Biochemist: A tryptophan flanked by acidic residues stands out in the aromatic-rich site on our target, an SH3 domain-containing protein from Alphaproteobacteria.

The target sequence is: MQVIVIEGHSASYADPVSVNAGDPVILTEKADEWDGHTWLWAEGLDGKVGWVPDAIVENRGGRWHANRDYSAAELTCARNEILIVVEETHGWAWCRSAAGDEGWVPLRNLAPYNP

The starting design, a 91-residue minibinder, is: MSEREILEKAKEIIRANAEKLRKKYKDEEASEIIDEAESASSLEELREVFQKAAKTGKVKDLRFFIPPPGRTFMEVLEKRLKSGEFQKLLQ

Backbone model:
Amino acid sequence: MQVIVIEGHSASYADPVSVNAGDPVILTEKADEWDGHTWLWAEGLDGKVGWVPDAIVENRGGRWHANRDYSAAELTCARNEILIVVEETHGWAWCRSAAGDEGWVPLRNLAPYNP
Amino acid sequence: MSEREILEKAKEIIRANAEKLRKKYKDEEASEIIDEAESASSLEELREVFQKAAKTGKVKDLRFFIPPPGRTFMEVLEKRLKSGEFQKLLQ
């Protein structure tokens, strides 16, 4: 699905948390609520930390694991740029630019593009 | 809240807890991070300090101010200031 950027977005964190399906994830008791969705503070295998959607982790045998690949990387994009939406979750779209860069962009910064 | 009001209130809270944080970590790099936070002159400078704290793990209290994807540092700070969570996270 194609979208057009109606308000630019700048990635604000240079070293975002990233996990692969099956990876153990260290969680704290800290949670944050945005737009009706729960984010959990997590540490991945490489020691990088950040907020992850609650939907991407599962408890198995008292230990938390990622149930899918997830990256907190954001896509810096400019107003009027055309992006391809790959996935939407928690009010965000994982987008791909014409240059091949990928990352999260808030849905509120995007509108449908039907050329 | 304006960007300036958010910055000033955040620094006030950091300053009020700075000695406690320095004693908690007892580390030169952690102390430098706290100093940088106290002296930040813009939200962008403060954001960079908090990002350093999260990346190095030296002042873990500051890590929870890193935004989730697509939220801004300003939004997170304002939310935590209004809710009282800013103070609680540094205690």
């Amino acid at each position: 699905m194609q979208v057009i950027v109606i308000e630019g977005h700048s990635a604000s964190y240079a070293d975002p948390v990233s996990v692969n399906a099956g990876d153990p994830v260290i969680l704290t008791e800290k949670a944050d609520e945005w737009d009706g969705h729960t984010w959990l503070w997590a540490e991945g295998l490489d020691g990088k930390v950040g907020w992850v959607p609650d939907a991407i982790v599962e408890n198995r045998g008292g230990r938390w694991h990622a149930n899918r690949d997830y990256s907190a990387a954001e896509l810096t994009c400019a107003r009027n740029e055309i992006l391809i939406v790959v996935e939407e979750t928690h009010g965000w779209a994982w987008c791909r630019s014409a240059a091949g860069d990928e990352g999260w962009v808030p849905l509120r910064n995007l509108a449908p593009y039907n050329p | 809240m304006s960007e300036r009001e958010i910055l000033e209130k955040a620094k006030e809270i950091i300053r009020a807890n700075a000695e406690k944080l320095r004693k908690k970590y007892k580390d030169e790099e952690a102390s430098e991070i706290i100093d940088e936070a106290e002296s930040a002159s813009s939200l962008e400078e403060l954001r960079e300090v908090f990002q350093k704290a999260a990346k190095t793990g030296k002042v873990k209290d500051l890590r929870f101010f890193i935004p989730p994807p697509g939220r801004t540092f300003m939004e997170v700070l304002e939310k935590r200031l209004k809710s009282g969570e800013f103070q609680k996270l540094l205690q």

How should I read the mutations in this binder?

Structural biologist: Each mutant is compared with the reference, the best design up to that point. Every gain, loss or lack of effect, like every structure, is a computed estimate rather than a measurement.

Biochemist: What happens on changing lysine 79 to histidine?

Structural biologist: Lys79, in helix 4, forms a salt bridge with target Asp32, hydrogen-bonds to the Glu33 backbone and rests against that tryptophan, Trp34. The mutant is much less likely to bind, by the model, and has no reliable placement. Histidine, shorter and mostly neutral, probably cannot supply the same reach and charge.

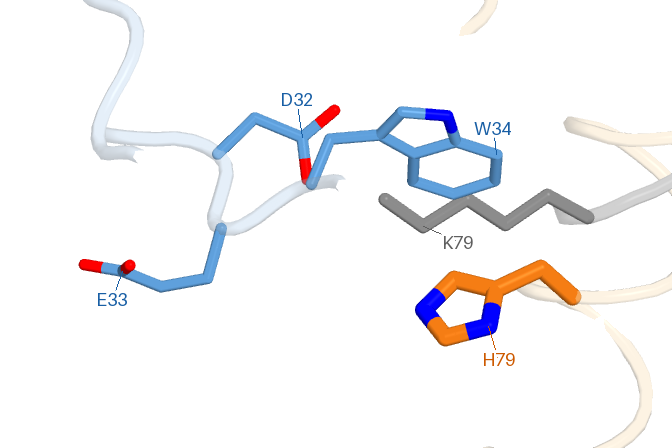
Lysine 79 to histidine, with the old side chain gray, the new one orange, and target Asp32, Glu33 and Trp34 blue. Each close-up shows one of several predicted models, with close polar atoms joined by dashes; some don't hold up in repeat predictions, and the text doesn't count them.

Biochemist: And proline 67 to asparagine?

Structural biologist: This loop proline only grazes target Ser12 and Trp51. The mutation is expected to hurt. Asparagine adds a faint contact with target Glu74, but binder Gly70 loses its backbone hydrogen bond to that residue. Proline's rigidity may hold the loop in shape.

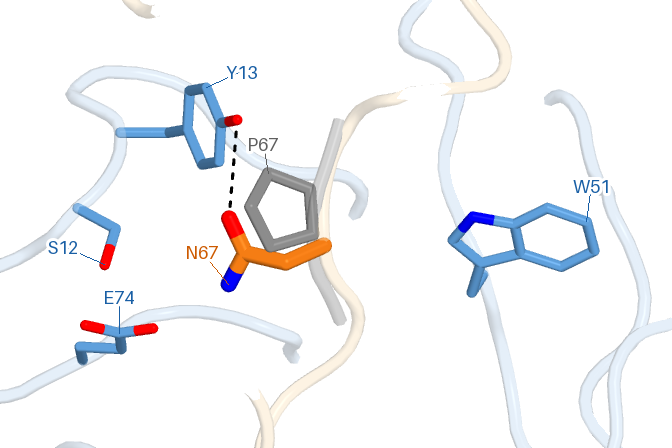
Proline 67 to asparagine, beside target Ser12, Tyr13, Trp51 and Glu74.

Biochemist: What about arginine 71 to phenylalanine?

Structural biologist: Arg71, in the same loop, lies against target Trp34 and pairs with Asp35, though it sits near the target's positive Arg108. The modelled interaction gets weaker. No dependable pose emerges, so I can only suggest that a rigid ring fits too poorly to offset the lost salt bridge.

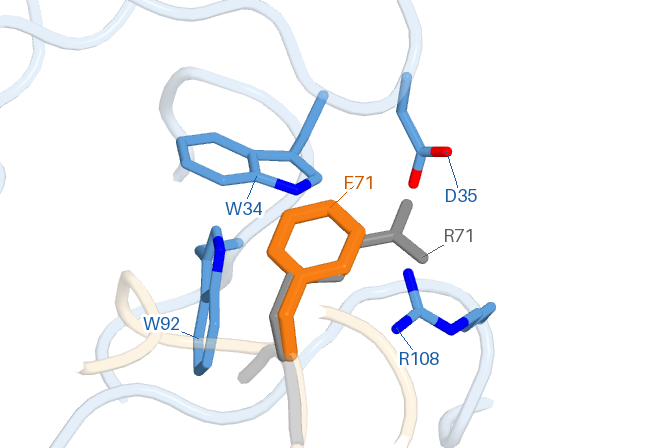
Arginine 71 to phenylalanine, with target Trp34, Asp35, Trp92 and Arg108.

Biochemist: Suppose we combine glutamine 51 to valine with lysine 79 to tryptophan?

Structural biologist: Gln51, in helix 3, leans on target Tyr13, while Lys79 engages target Asp32, Glu33 and Trp34. The pair is predicted to diminish binding sharply, leaving the arrangement uncertain. Losing the lysine's charge could suffice, but the valine's share is unknown.

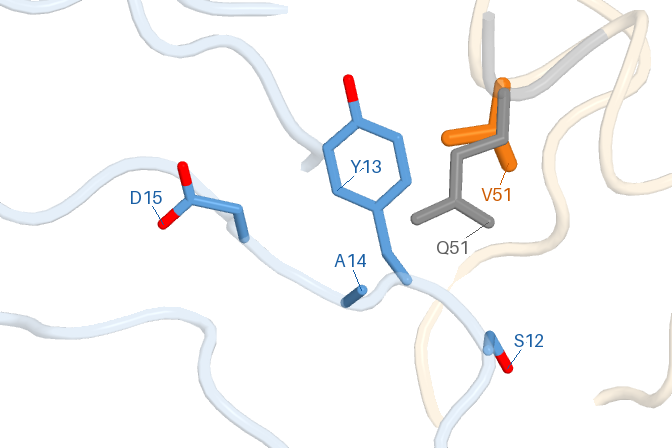
Glutamine 51 to valine, near target Ser12, Tyr13, Ala14 and Asp15.

Biochemist: How does arginine 71 to isoleucine fare?

Structural biologist: This again removes the arginine beside target Trp34, Asp35 and Arg108. The mutant is more likely to bind, by the model, and becomes the reference. Ile71 keeps the Trp34 contact without the salt bridge or the repulsion. Binder Lys55 and Glu85 gain salt bridges to target Asp15 and Lys30, respectively; binder Glu75 meets Trp34, and binder Leu89 leaves Lys30. The benefit may come from this wider resettling.

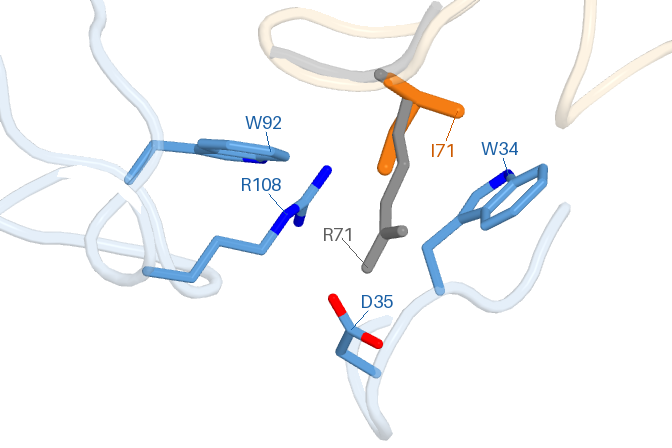
Arginine 71 to isoleucine, with target Trp34, Asp35, Trp92 and Arg108.

Biochemist: With Ile71 in place, what does phenylalanine 73 to serine do?

Structural biologist: Phe73, in helix 4, just brushes target Tyr13. The modelled interaction gets far weaker, with no trustworthy pose. So light a contact hardly explains that; perhaps the ring supports the binder's own fold.

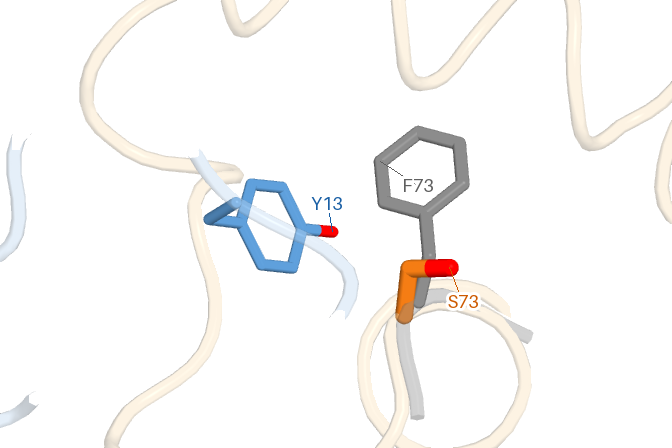
Phenylalanine 73 to serine, overlaid on the earlier design's pose near target Tyr13.

Biochemist: And proline 67 to leucine?

Structural biologist: In this reference, Pro67 sits against target Tyr13. Leucine is expected to hurt badly, and the binder cannot be placed with confidence. Since neither a polar nor a hydrophobic replacement serves, proline's constraint on the backbone probably matters.

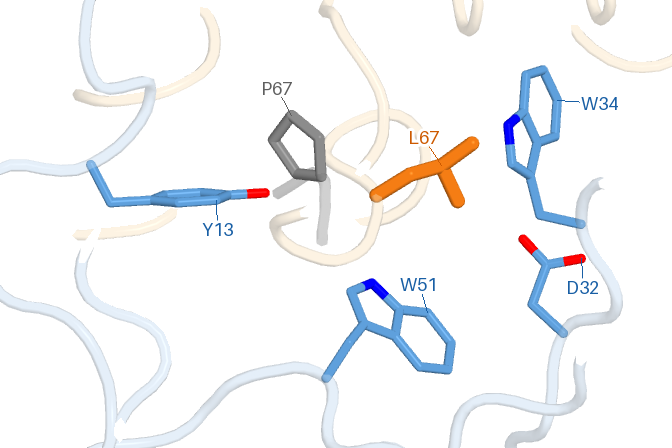
Proline 67 to leucine, among target Tyr13, Asp32, Trp34 and Trp51.

Biochemist: What of glutamine 51 to valine together with lysine 79 to histidine?

Structural biologist: Gln51 still touches target Tyr13, and Lys79 still holds the target's Asp32 to Trp34 stretch. This mutant is far less likely to bind, by the model, and its contacts are unresolved. Every mutant lacking Lys79 fares similarly, which suggests that the lysine is an anchor.

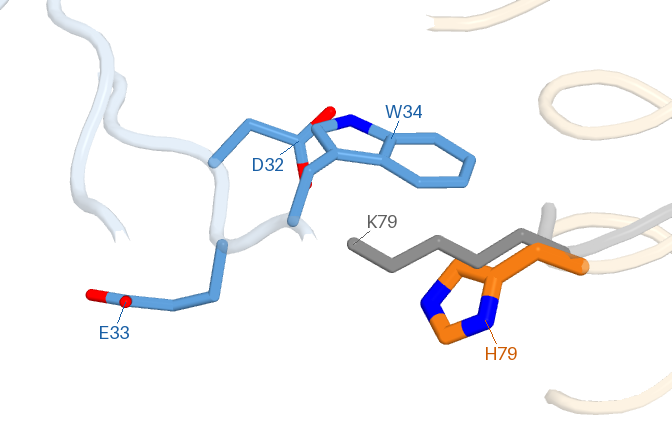
Lysine 79 to histidine, overlaid on the earlier design's pose beside target Asp32, Glu33 and Trp34.

Biochemist: How about alanine 54 to valine with proline 69 to isoleucine?

Structural biologist: Ala54, in helix 3, scarcely reaches target Val49. Pro69, in the loop, nestles among target Trp39, Ala72, Glu74 and Trp104, with a backbone hydrogen bond to Trp92. Together the mutations are predicted to boost binding, and both enter the reference. Val54 lightly touches target Trp41 and Val49, while Ile69 settles against Ala72, Trp92 and Trp104 without that hydrogen bond. A better hydrophobic fit is plausible, though neither mutation can be credited alone.

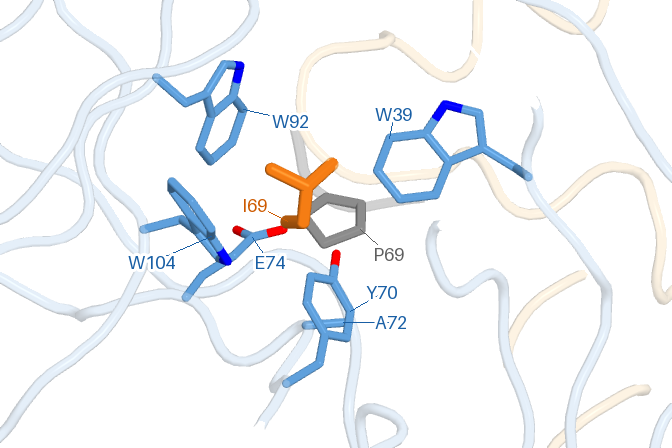
Proline 69 to isoleucine, among target Trp39, Tyr70, Ala72, Glu74, Trp92 and Trp104.

Biochemist: What if we now return isoleucine 71 to arginine?

Structural biologist: Ile71 rests on target Trp34. The reversal is expected to help, and this mutant becomes the reference. Arg71 keeps that contact and regains the salt bridge to target Asp35, while binder Glu75 leaves Trp34. The earlier repulsion from target Arg108 is not seen, so the mutations at 54 and 69 may have changed which residue suits this position.

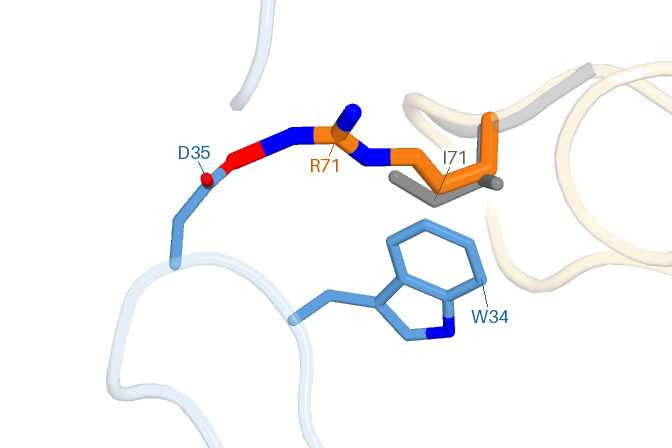
Isoleucine 71 to arginine, beside target Trp34 and Asp35.

Biochemist: And valine 54 to isoleucine?

Structural biologist: Val54 now presses against target Trp41. With isoleucine, the modelled interaction gets weaker. Ile54 merely skims target Val49, and binder Lys55 loses its salt bridge to target Asp15. The extra carbon may nudge helix 3 out of position.

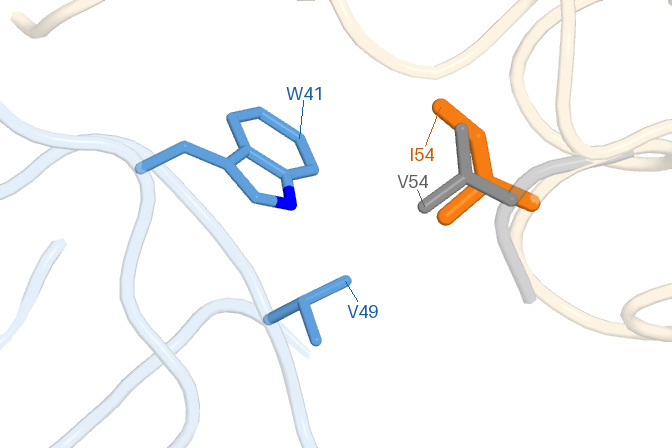
Valine 54 to isoleucine, near target Trp41 and Val49.

Biochemist: What comes of isoleucine 69 to lysine plus glycine 70 to serine?

Structural biologist: Ile69 contacts target Ala72, Trp92 and Trp104, and Gly70 grazes target His90 and Trp92. The pair is predicted to diminish binding greatly, with no convincing pose. A charge in that hydrophobic patch could be costly, as could losing glycine's backbone freedom; the two cannot be separated here.

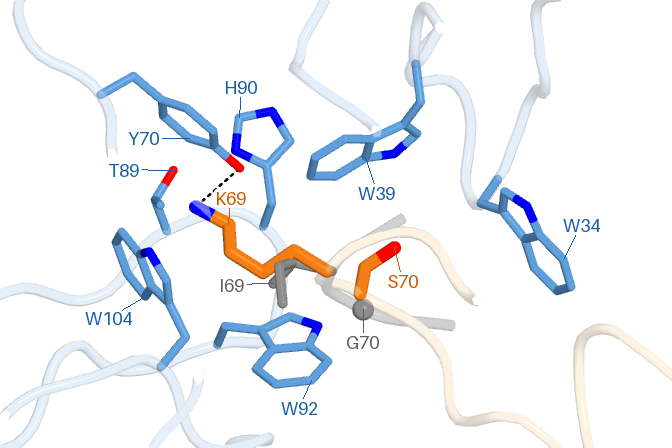
Isoleucine 69 to lysine and glycine 70 to serine, with target residues including His90, Trp92 and Trp104.

Biochemist: What does phenylalanine 64 to methionine do?

Structural biologist: Phe64, in the loop, fits against target Lys30, Trp41 and Trp51. Methionine is expected to hurt considerably. It keeps Lys30 and Trp41 but misses Trp51, and binder Ile66 also loses Trp41. A flexible chain apparently cannot span both tryptophans as the flat ring does.

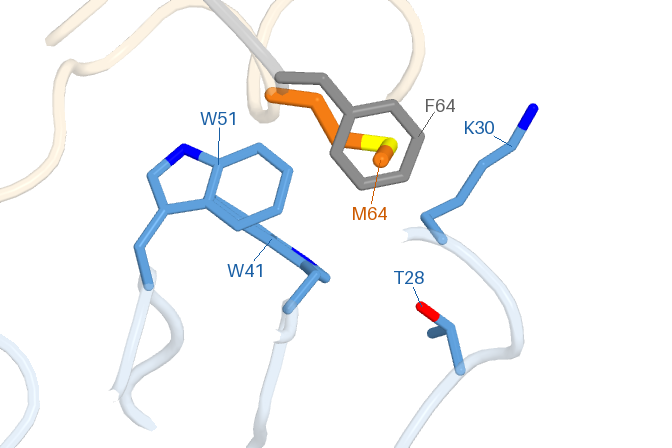
Phenylalanine 64 to methionine, with target Thr28, Lys30, Trp41 and Trp51.

Biochemist: And valine 76 to leucine?

Structural biologist: Val76, in helix 4, lies on target Trp34. The mutant is less likely to bind, by the model. Leucine still touches Trp34, while target Lys30 gains a contact with binder Leu89 and escapes the like charge of binder Arg80. Those changes do not explain the decline.

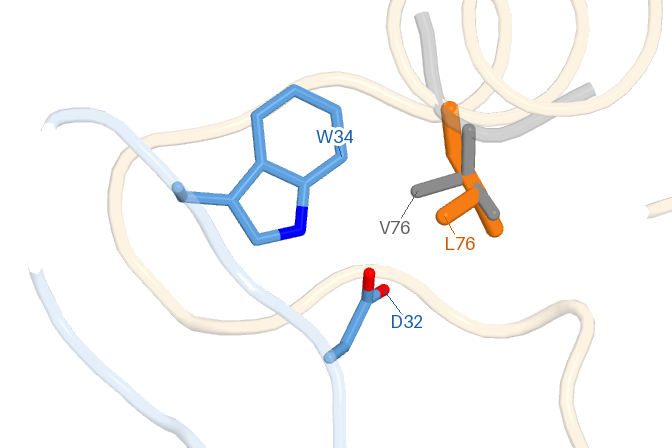
Valine 76 to leucine, beside target Asp32 and Trp34.

Biochemist: How does arginine 47 to isoleucine turn out?

Structural biologist: Arg47, in helix 3, lies along target Ser12 and Tyr13 and hydrogen-bonds to the Ser12 backbone. The modelled interaction gets much weaker, and no pose is reliable. Isoleucine is shorter and its side chain cannot donate that bond, which is the likely cost.

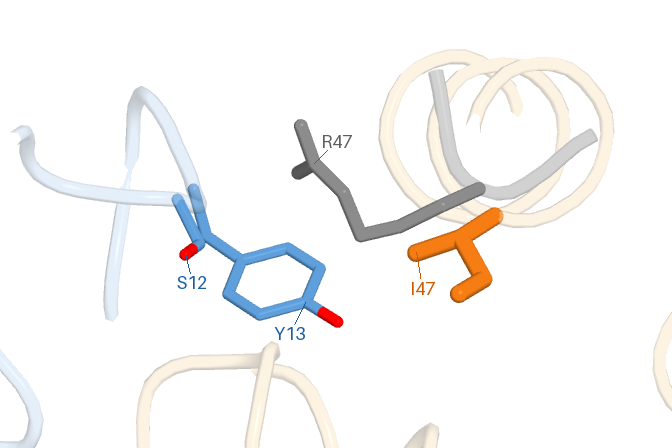
Arginine 47 to isoleucine, overlaid on the earlier design's pose near target Ser12 and Tyr13.

Biochemist: What about glutamine 51 to glutamate with phenylalanine 64 to leucine?

Structural biologist: Gln51 now touches target Tyr13 and Ala14, hydrogen-bonding to the latter's backbone, while Phe64 meets target Lys30, Trp41 and Trp51. The combination is predicted to diminish binding steeply. Glu51 keeps Tyr13 and the hydrogen bond, but Leu64 retains only Trp51. Binder Ile69 gains target Trp39, yet binder Arg47 and Pro67 leave Tyr13, and binder Lys55 loses its salt bridge. The methionine mutant points toward the missing ring, although glutamate may contribute.

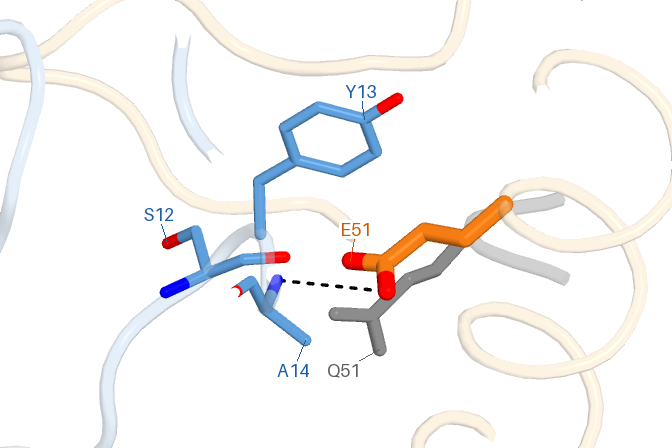
Glutamine 51 to glutamate, beside target Ser12, Tyr13 and Ala14.

Biochemist: And arginine 63 to glutamate?

Structural biologist: Arg63, in the loop, leans on target Trp41. The charge reversal is expected to hurt. Glu63 keeps that contact, adding a hydrogen bond to Trp41 and a salt bridge to target Lys30. However, binder Phe64 loses Trp41, and binder Gln51 no longer packs against target Ala14. The lost packing may outweigh the new polar bonds.

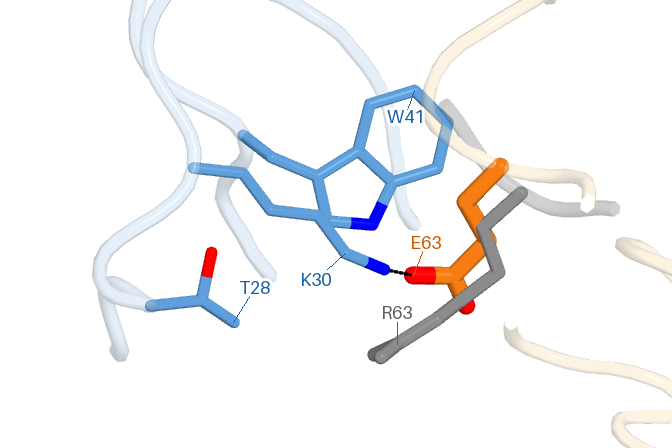
Arginine 63 to glutamate, with target Thr28, Lys30 and Trp41.

Biochemist: Which design is best overall?

Structural biologist: The one carrying alanine 54 to valine and proline 69 to isoleucine, with Arg71 restored. It is far more likely to bind than the starting design, by the model, and its interface is confidently predicted.

Its sequence is: MSEREILEKAKEIIRANAEKLRKKYKDEEASEIIDEAESASSLEELREVFQKAVKTGKVKDLRFFIPPIGRTFMEVLEKRLKSGEFQKLLQ

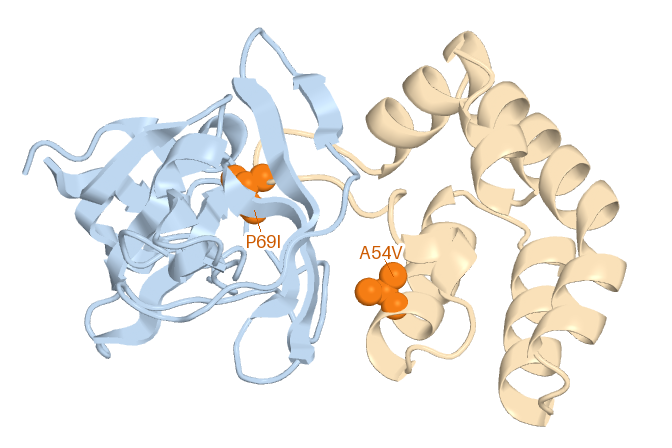
The whole final complex, with the target pale blue, the binder pale orange, and side chains that differ from the start as orange spheres.

Biochemist: So what does this target want from a binder?

Structural biologist: The predictions favor a binder loop that fits the target's aromatic residues: a ring at Phe64, rigidity at Pro67, and hydrophobic contact from Ile66, Pro68 and Ile69, the last accompanied by a compact Val54 in helix 3. Around target Trp34, they favor a small branched Val76, a long, positive Lys79 reaching target Asp32 and, in this setting, Arg71 paired with target Asp35. At the other edge, binder Arg47 and Gln51 offer hydrogen bonds to the target's backbone, while Lys55 pairs with target Asp15.

They disfavor replacing binder Arg47, Phe64, Pro67 or Lys79, shrinking Phe73 to serine, enlarging the valines at 54 and 76, placing lysine and serine together at 69 and 70, or reversing the charge of Arg63, even for a new salt bridge.